# Editing a minibinder against a thiamine monophosphate synthase/TENI family protein

The target was a thiamine monophosphate synthase/TENI family protein from Kurthia.

Target sequence: MKIHVLSDGKQTNEQFVKRVMHAETEIDALHFREYERTAKELYQLIDQCLQAGFPLHKMIVHDRLDVAHAHQIQTVQVGYRSLPIPVIRVRFSEFSIIESVHSIEELHKSEADQCMLSPIFHTSCKKDAIPLAADILQTAKRPYIALGGITPHNVHLVKSERIAIRSGFWEAENGCDILKIYREMRENYEEL

Starting binder sequence: MTSSELLDALDEAKRNGASAAEKRNIYLQILLEVDRTRGFLKRGAAANMPPEVLEFLRRIRRRQ

Here is the predicted structure of the unmutated complex.
């Protein structure tokens, strides 16, 4: 199983770097989802992670193509606020693109290289979002990164080999341990 | 036990060829510890749990 960690927009640079470095071996991809930061502030955060030794190839930047380009980060995630994918393909051809999608229809229509599909379960951060039904999720014809309400208690229900977590990482007592626990629960649920 | 200690105990049990029942007990203690620290049952996330997991956690919590 591959675990993507999304930033929560609530950390200082010191807090962010310390937590992700402590859990680095368990993080398969780190998403800089920092919409309230300026380009300079986001650039500095990523630079501090790189200086601390966080691997460049694990980094993904949301929306800020300019910051991703400046750090030579090859993967970006786009959503409703972002440039259209055809424009990115023509003007920023170096990027691998992940698109945020919210239905199986959107998943199948997406021209992105990968999709992040949400919400899989109910989440308090988007109270009016309706989770995708399990039987509808089985109709998926391409891989996706599963996001929304995924916990150690339900991760065995997630069919995707790729999960994304946000608050589950940042709010845990031990960020490294919680990622190991997600893996253990996914692999061993039948023993419960 | 802390999450680190429970994970260490699980790793030891796997190395020693522990039974499915022995490992199951450690997995359940891990889930209980995660809920203790994150409060998923109290925070209304019970709807996101499988019913069998939810009932089991509630039963263990009542015995403590």
């Amino acid at each position: 199983m591959k675990i993507h960690v999304l930033s929560d927009g609530k950390q200082t640079n010191e807090q962010f770097v310390k937590r992700v470095m402590h859990a680095e071996t368990e993080i398969d991809a780190l998403h800089f989802r920092e919409y309230e930061r300026t380009a300079k502030e986001l650039y500095q955060l990523i630079d501090q992670c790189l200086q601390a030794g966080f691997p460049l190839h694990k980094m993904i930047v949301h929306d800020r193509l300019d910051v991703a380009h400046a750090h030579q980060i090859q993967t970006v995630q786009v959503g409703y606020r972002s440039l259209p994918i055809p424009v990115i393909r023509v003007r920023f051809s170096e990027f691998s693109i992940i698109e945020s999608v919210h239905s199986i229809e959107e998943l199948h229509k997406s021209e992105a290289d990968q999709c992040m599909l949400s919400p899989i379960f109910h989440t308090s951060c988007k109270k009016d979002a309706i989770p995708l039904a399990a039987d509808i999720l089985q109709t998926a014809k391409r891989p996706y990164i599963a996001l929304g309400g995924i916990t150690p208690h339900n991760v065995h229900l997630v069919k995707s080999e790729r999960i994304a977590i946000r608050s589950g990482f940042w709010e845990a007592e031990n960020g490294c341990d919680i990622l190991k626990i997600y893996r253990e629960m996914r692999e061993n649920y039948e023993e419960l | 036990m802390t999450s680190s200690e429970l994970l260490d105990a699980l790793d030891e049990a796997k190395r020693n060829g522990a039974s499915a029942a022995e490992k199951r007990n450690i997995y359940l203690q891990i889930l209980l510890e995660v809920d203790r620290t994150r409060g998923f049952l109290k925070r209304g996330a019970a709807a996101n749990m499988p019913p069998e997991v939810l009932e089991f956690l509630r039963r263990i919590r009542r015995r403590q």

All structures and outcomes here were computed, and none was measured in a laboratory.

## Round 1: Y27M and R38Q

Both edits fell in the binder's second helix. Tyr27 had packed against target Met185, Asn188, Glu191 and Leu192, while Arg38 had formed a salt bridge with target Glu171.

The pair was predicted to improve binding and became the current lead. Met27 kept all of those partners except Glu191, and Gln38 traded the salt bridge for a hydrogen bond to the backbone of target Gly168, while packing against Glu171 and Ala172. Either the flexible methionine or the backbone bond may have helped.

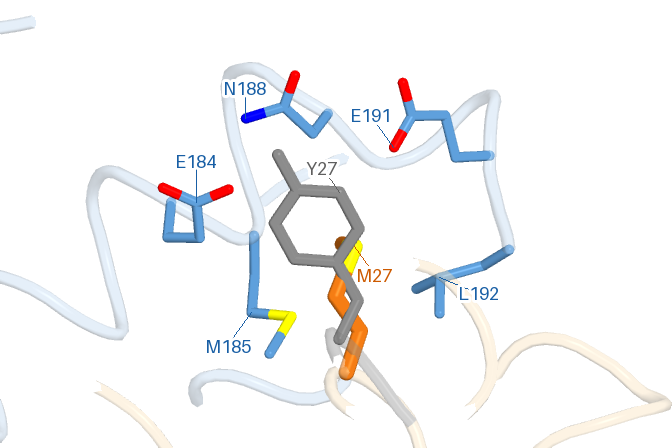
Y27M is shown near target Met185, Asn188, Glu191 and Leu192, with the old side chain gray, the new one orange and target residues blue. Each close-up shows one of several predicted models, with close polar atoms joined by dashes; only those that persist from model to model count as bonds in the text.

## Round 2: I30F and Q38R

Binder Ile30, in the second helix, had rested on target Ile181 and Met185, and Gln38 had bonded to target Gly168.

Together the edits were computed to be strongly unfavorable. Phe30 only grazed the hydrophobic pair, and Arg38 found no stable partner, failing to recover its earlier salt bridge. Either loss could have contributed.

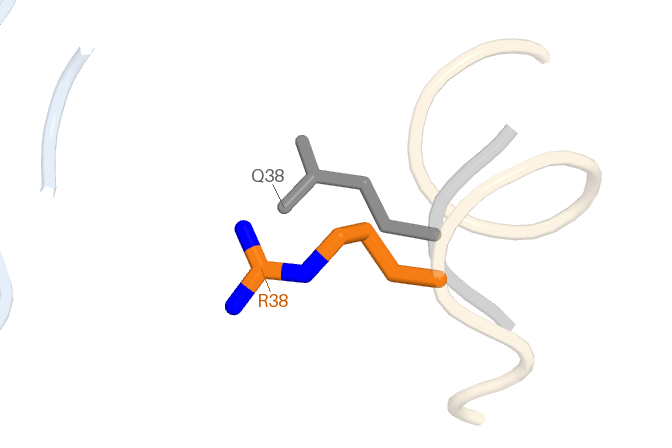
Q38R is shown with the old binder overlaid on the new pose and no target residue near enough to draw.

## Round 3: L10M and E52A

Leu10, in the binder's first helix, had packed against target Glu184. Glu52, in the third, had merely brushed target Leu192.

Predicted binding was essentially unchanged, so the current lead stayed. Met10 kept the Glu184 contact, and Ala52 made no lasting contact. A similarly sized hydrophobic replacement and a trimmed peripheral side chain apparently altered little.

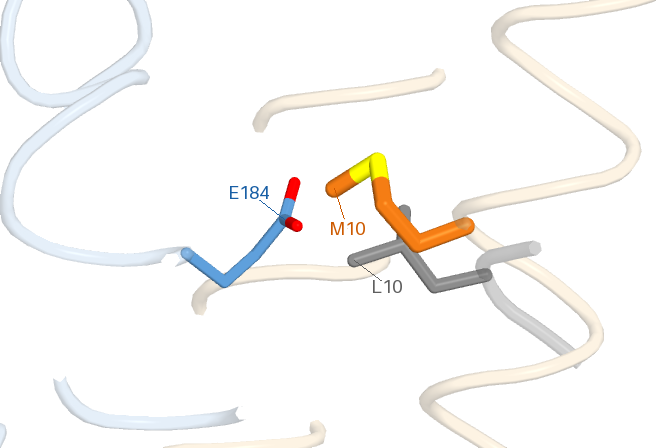
L10M is shown beside target Glu184.

## Round 4: I30F

This round changed only binder Ile30, the residue lying against target Ile181 and Met185.

The variant was predicted to bind far more weakly and was dropped. Phe30 touched both residues and added Glu184, but binder Leu31 lost target Leu192 and binder Phe40 lost target Pro152. The ring probably disturbed the seating of the helix, and could alone have explained the result of round 2.

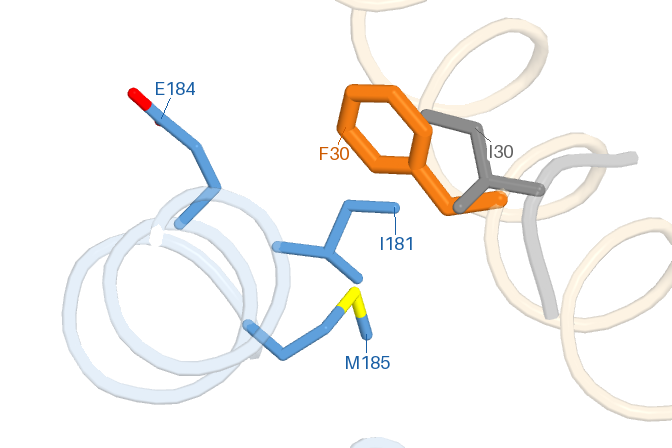
I30F is shown with target Ile181, Glu184 and Met185.

## Round 5: L28F and T37E

In the binder's second helix, Leu28 had contacted target Leu192, and Thr37 had contacted target Glu173.

The result was a predicted gain, and this design became the current lead. Phe28 stayed on Leu192, and binder Val34 gained packing against target Pro152. Glu37 sat near the like charge of Glu173, normally a liability, although binder Glu33 no longer did. The contacts did not clearly explain the gain.

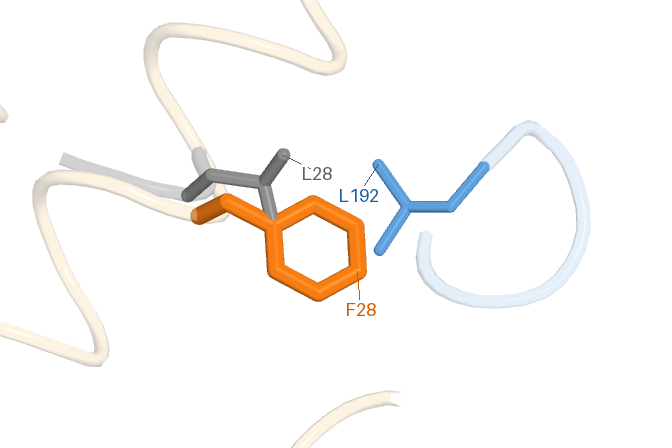
L28F is shown beside target Leu192.

## Round 6: D35P and R43K

Binder Asp35, in the second helix, had only skimmed target His153. Arg43, in the following loop, had formed a salt bridge with target Glu171.

These edits were predicted to impair binding and were not kept. Pro35 packed against His153, but Lys43 had no steady partner, the pose shifted, and binder Val34 lost target Pro152 and His153. Proline may have distorted the helix, or the shorter lysine may have been unable to hold the bridge.

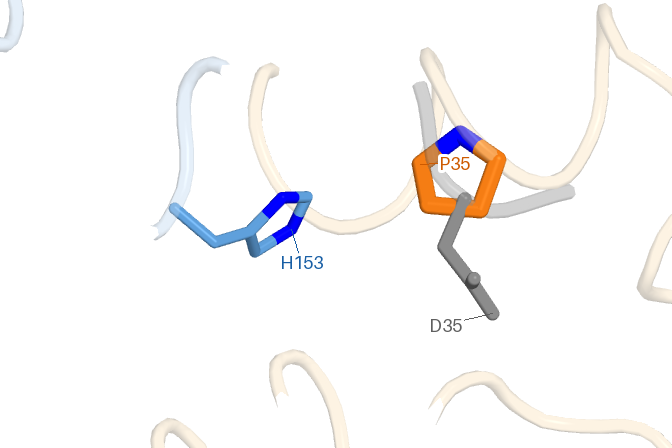
D35P is shown beside target His153.

## Round 7: L7F and K14L

In the binder's first helix, Leu7 had lain against target Asp177, Lys180 and Ile181, and Lys14 had paired with target Glu184.

A large predicted loss left the current lead in place. Phe7 exchanged Asp177 for Glu184, Leu14 could form no salt bridge, and binder Val34 lost target Ile181. Added bulk, the missing charge or both may have been responsible.

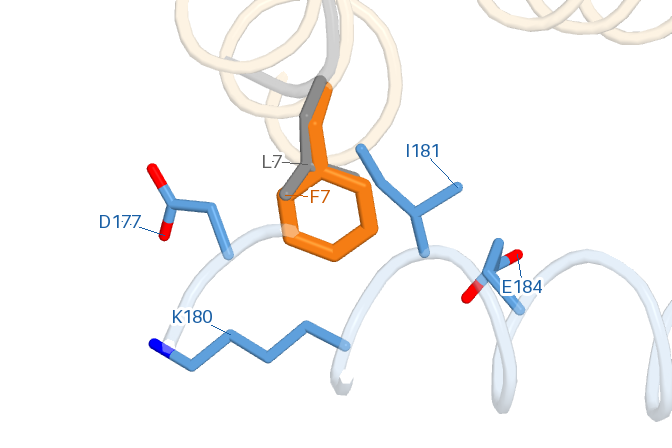
L7F is shown with target Asp177, Lys180, Ile181 and Glu184.

## Round 8: S4R and L31N

Ser4, early in the binder's first helix, had hydrogen-bonded to target Asp177. Leu31, in the second, had packed against target Pro152, His153 and Met185, with its backbone bonded to His153.

The combination was predicted to diminish binding sharply and was discarded. The complex could not be modelled with confidence, so no new contacts could be assigned. Polar asparagine plausibly suited this largely nonpolar patch poorly, though Arg4 may also have mattered.

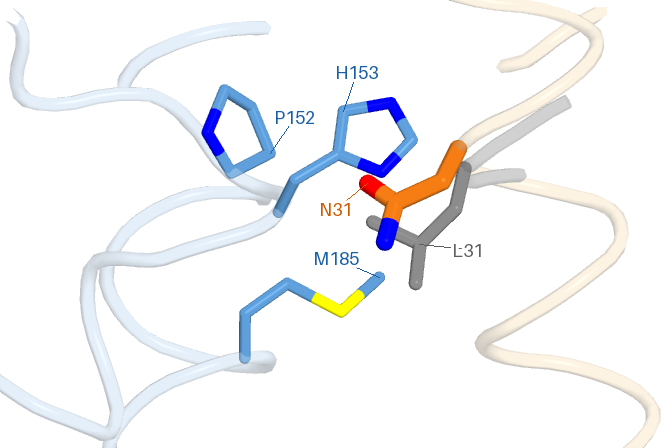
L31N is shown with target Pro152, His153 and Met185.

## Round 9: S4R and G44L

Binder Ser4, the partner of target Asp177, was changed together with loop residue Gly44, which had lightly touched target Thr123 and Lys126.

This design was computed to be highly unfavorable and was set aside. Arg4 formed a salt bridge with Asp177 and Leu44 reached target Thr151, but binder Gln38 lost its bond to target Gly168 and binder Leu7 lost target Lys180. Perhaps the loop needed glycine's flexibility, or arginine crowded the first helix.

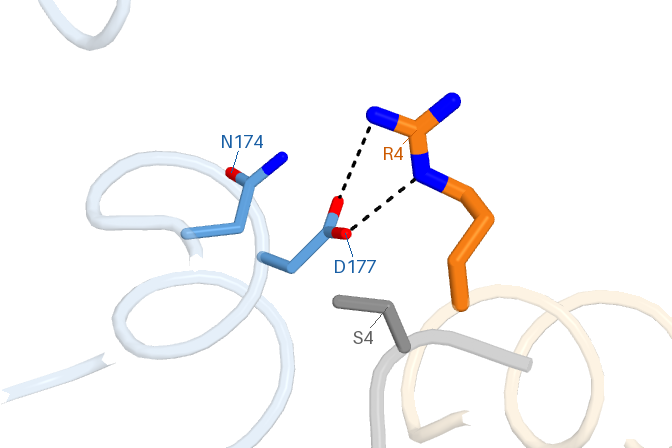
S4R is shown with target Asn174 and Asp177.

## Round 10: L31S

The sole edit replaced binder Leu31, which had spanned target Pro152, His153 and Met185.

Binding was predicted to be much weaker, and the current lead was retained. Ser31 hardly reached His153 or Met185, while binder Phe28 lost target Leu192 and binder Val34 lost His153. Leucine therefore seemed to be an anchor that also supported its neighbors' packing.

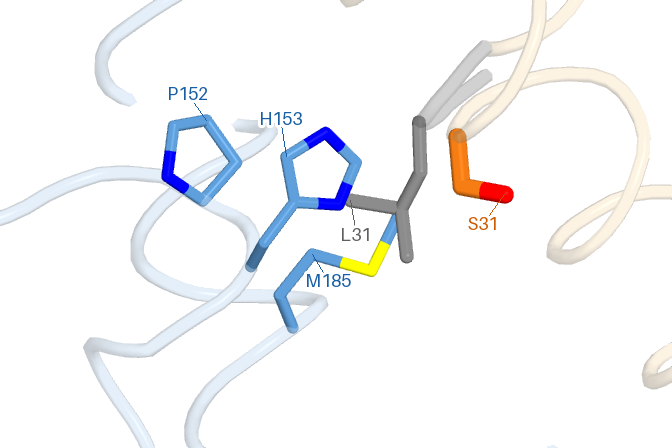
L31S is shown with target Pro152, His153 and Met185.

## Round 11: R24G and N48T

Arg24, in the binder's second helix, had packed against target Leu192. Loop residue Asn48 had touched target Phe121 and bonded through its backbone to target Asn154.

The pair was computed to be roughly neutral and was not adopted. Gly24 barely reached the target and Thr48 had no stable contact. Binder Phe40 gained target Pro152 and Gly168, which may have offset these and other losses.

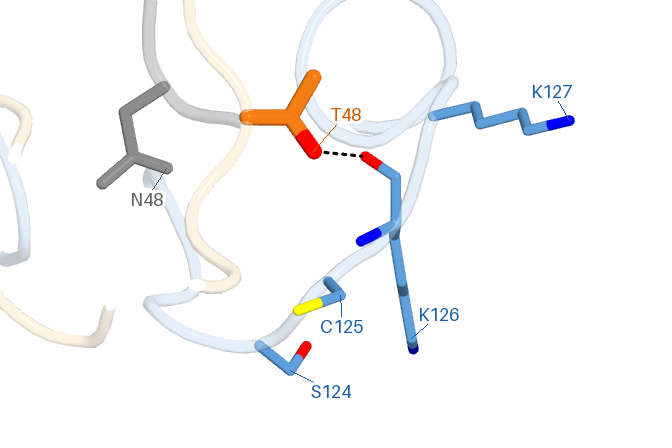
N48T is shown near target Ser124, Cys125, Lys126 and Lys127, with the old binder overlaid on the new pose.

## Round 12: Q38Y

Binder Gln38 had hydrogen-bonded to the backbone of target Gly168 and packed against Ala172.

Tyrosine was predicted to impair binding, so glutamine stayed. Tyr38 touched target Glu171, Ala172 and Ile178 and bonded to the backbone of Glu173 instead. Broader contact apparently did not compensate for losing glutamine's fit against Gly168.

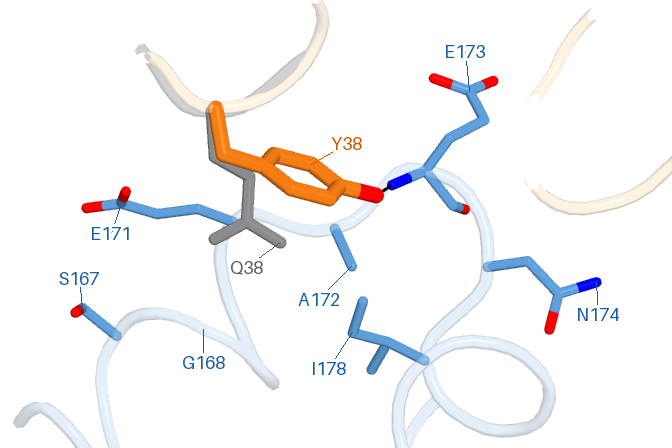
Q38Y is shown with target Gly168, Glu171, Ala172, Glu173 and Ile178.

## Round 13: F28L and F40L

Binder Phe28 had rested on target Leu192, and loop residue Phe40 on target Thr151 and His153.

There was little predicted difference, and both phenylalanines were kept. Leu28 still met Leu192, while Leu40 held only Thr151. Neither site appeared to require a ring, which also cautioned against crediting Phe28 alone for round 5.

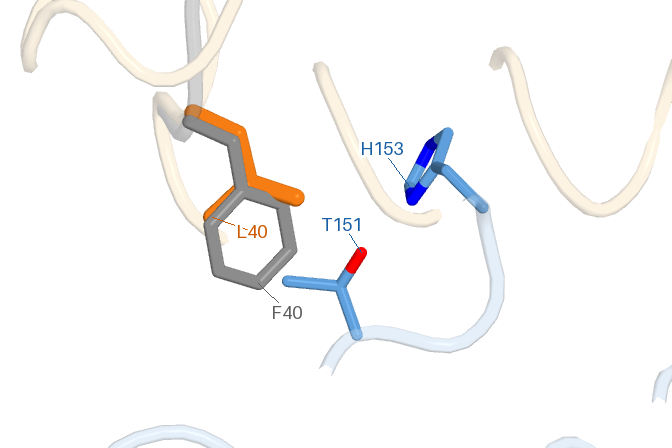
F40L is shown with target Thr151 and His153.

## Round 14: N48K and M49E

In the binder's loop, Asn48 had contacted target Phe121 and Asn154, and Met49 had packed against target His153.

Predicted binding stayed about level, and the current lead stood. Both charged replacements only brushed the target, while binder Phe40 again picked up target Pro152 and Gly168. This stretch of loop seemed to contribute little that could not be made up elsewhere.

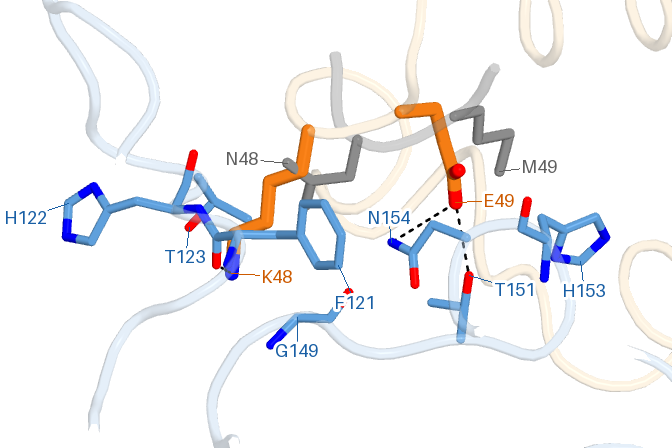
N48K and M49E are shown with target Phe121, Thr151, His153 and Asn154.

## Round 15: L57I

Leu57, in the binder's third helix, had made only glancing contact with target His153.

The edit was predicted to boost binding, giving a new current lead. Ile57 was just as marginal a contact, but binder Phe28 gained target Tyr189 and binder Asn48 gained target His122. The benefit was probably indirect, with the differently branched side chain adjusting how the binder's helices packed.

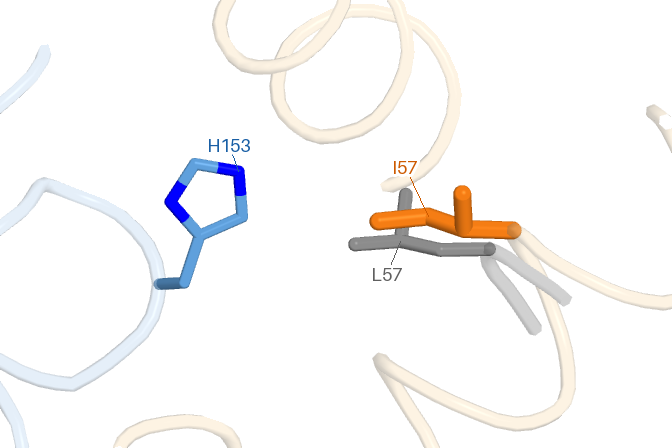
L57I is shown beside target His153.

## Round 16: S4P and L31V

Binder Ser4 had bonded to target Asp177, and Leu31 had covered target Pro152, His153 and Met185.

The outcome was a steep predicted loss, and neither edit was kept. No reliable pose emerged. Proline lacks serine's hydrogen-bond donors, and valine, though hydrophobic, may have been too short to fill leucine's place; the two effects could not be separated.

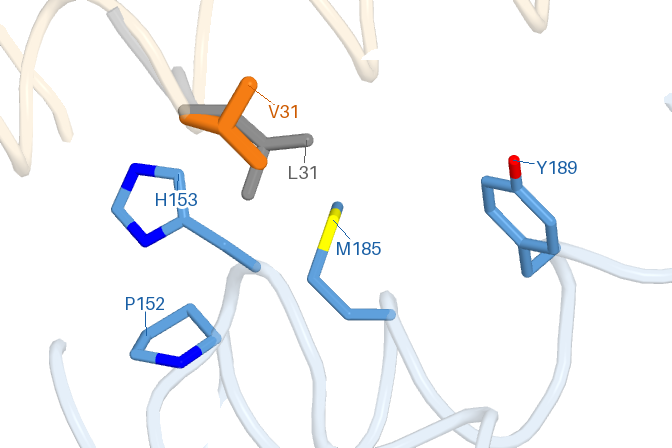
L31V is shown with target Pro152, His153, Met185 and Tyr189.

## The resulting design

The best design came from round 15 and carried Y27M, L28F, T37E, R38Q and L57I. It was predicted to bind far more tightly than the starting binder, with a confidently modelled interface.

Final binder sequence: MTSSELLDALDEAKRNGASAAEKRNIMFQILLEVDREQGFLKRGAAANMPPEVLEFIRRIRRRQ

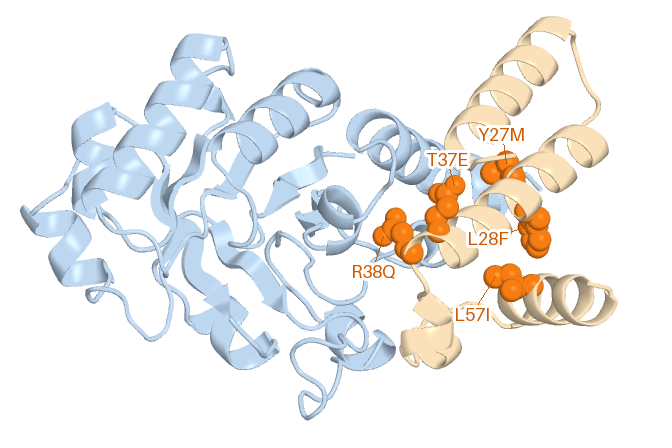
The whole final complex is shown with the target pale blue, the binder pale orange and side chains differing from the start as orange spheres.

## What this target wants from a binder

The predictions favored medium-sized aliphatic side chains against target Pro152, His153, Ile181 and Met185, supplied by binder Ile30, Leu31 and Val34. Single edits gave the clearest warnings: avoid an aromatic ring at 30 and a small polar residue at 31. Nearby, Met27 and Phe28 covered target Asn188, Tyr189 and Leu192, and isoleucine was favored over leucine at 57.

Around this core, the predictions favored Gln38, bonded to the backbone of target Gly168, over tyrosine. The best design also kept binder Ser4 on target Asp177, Leu7 on Ile181, Lys14 on Glu184 and Arg43 on Glu171, although each was changed only in paired edits. Proline at 4 or 35 and leucine at 44 likewise appeared only in unfavorable pairs. Binder positions 10, 24, 40, 48, 49 and 52 tolerated the replacements tried.

Overall, the predictions favored preserving the fit of the second helix over adding larger side chains that reached more of the target.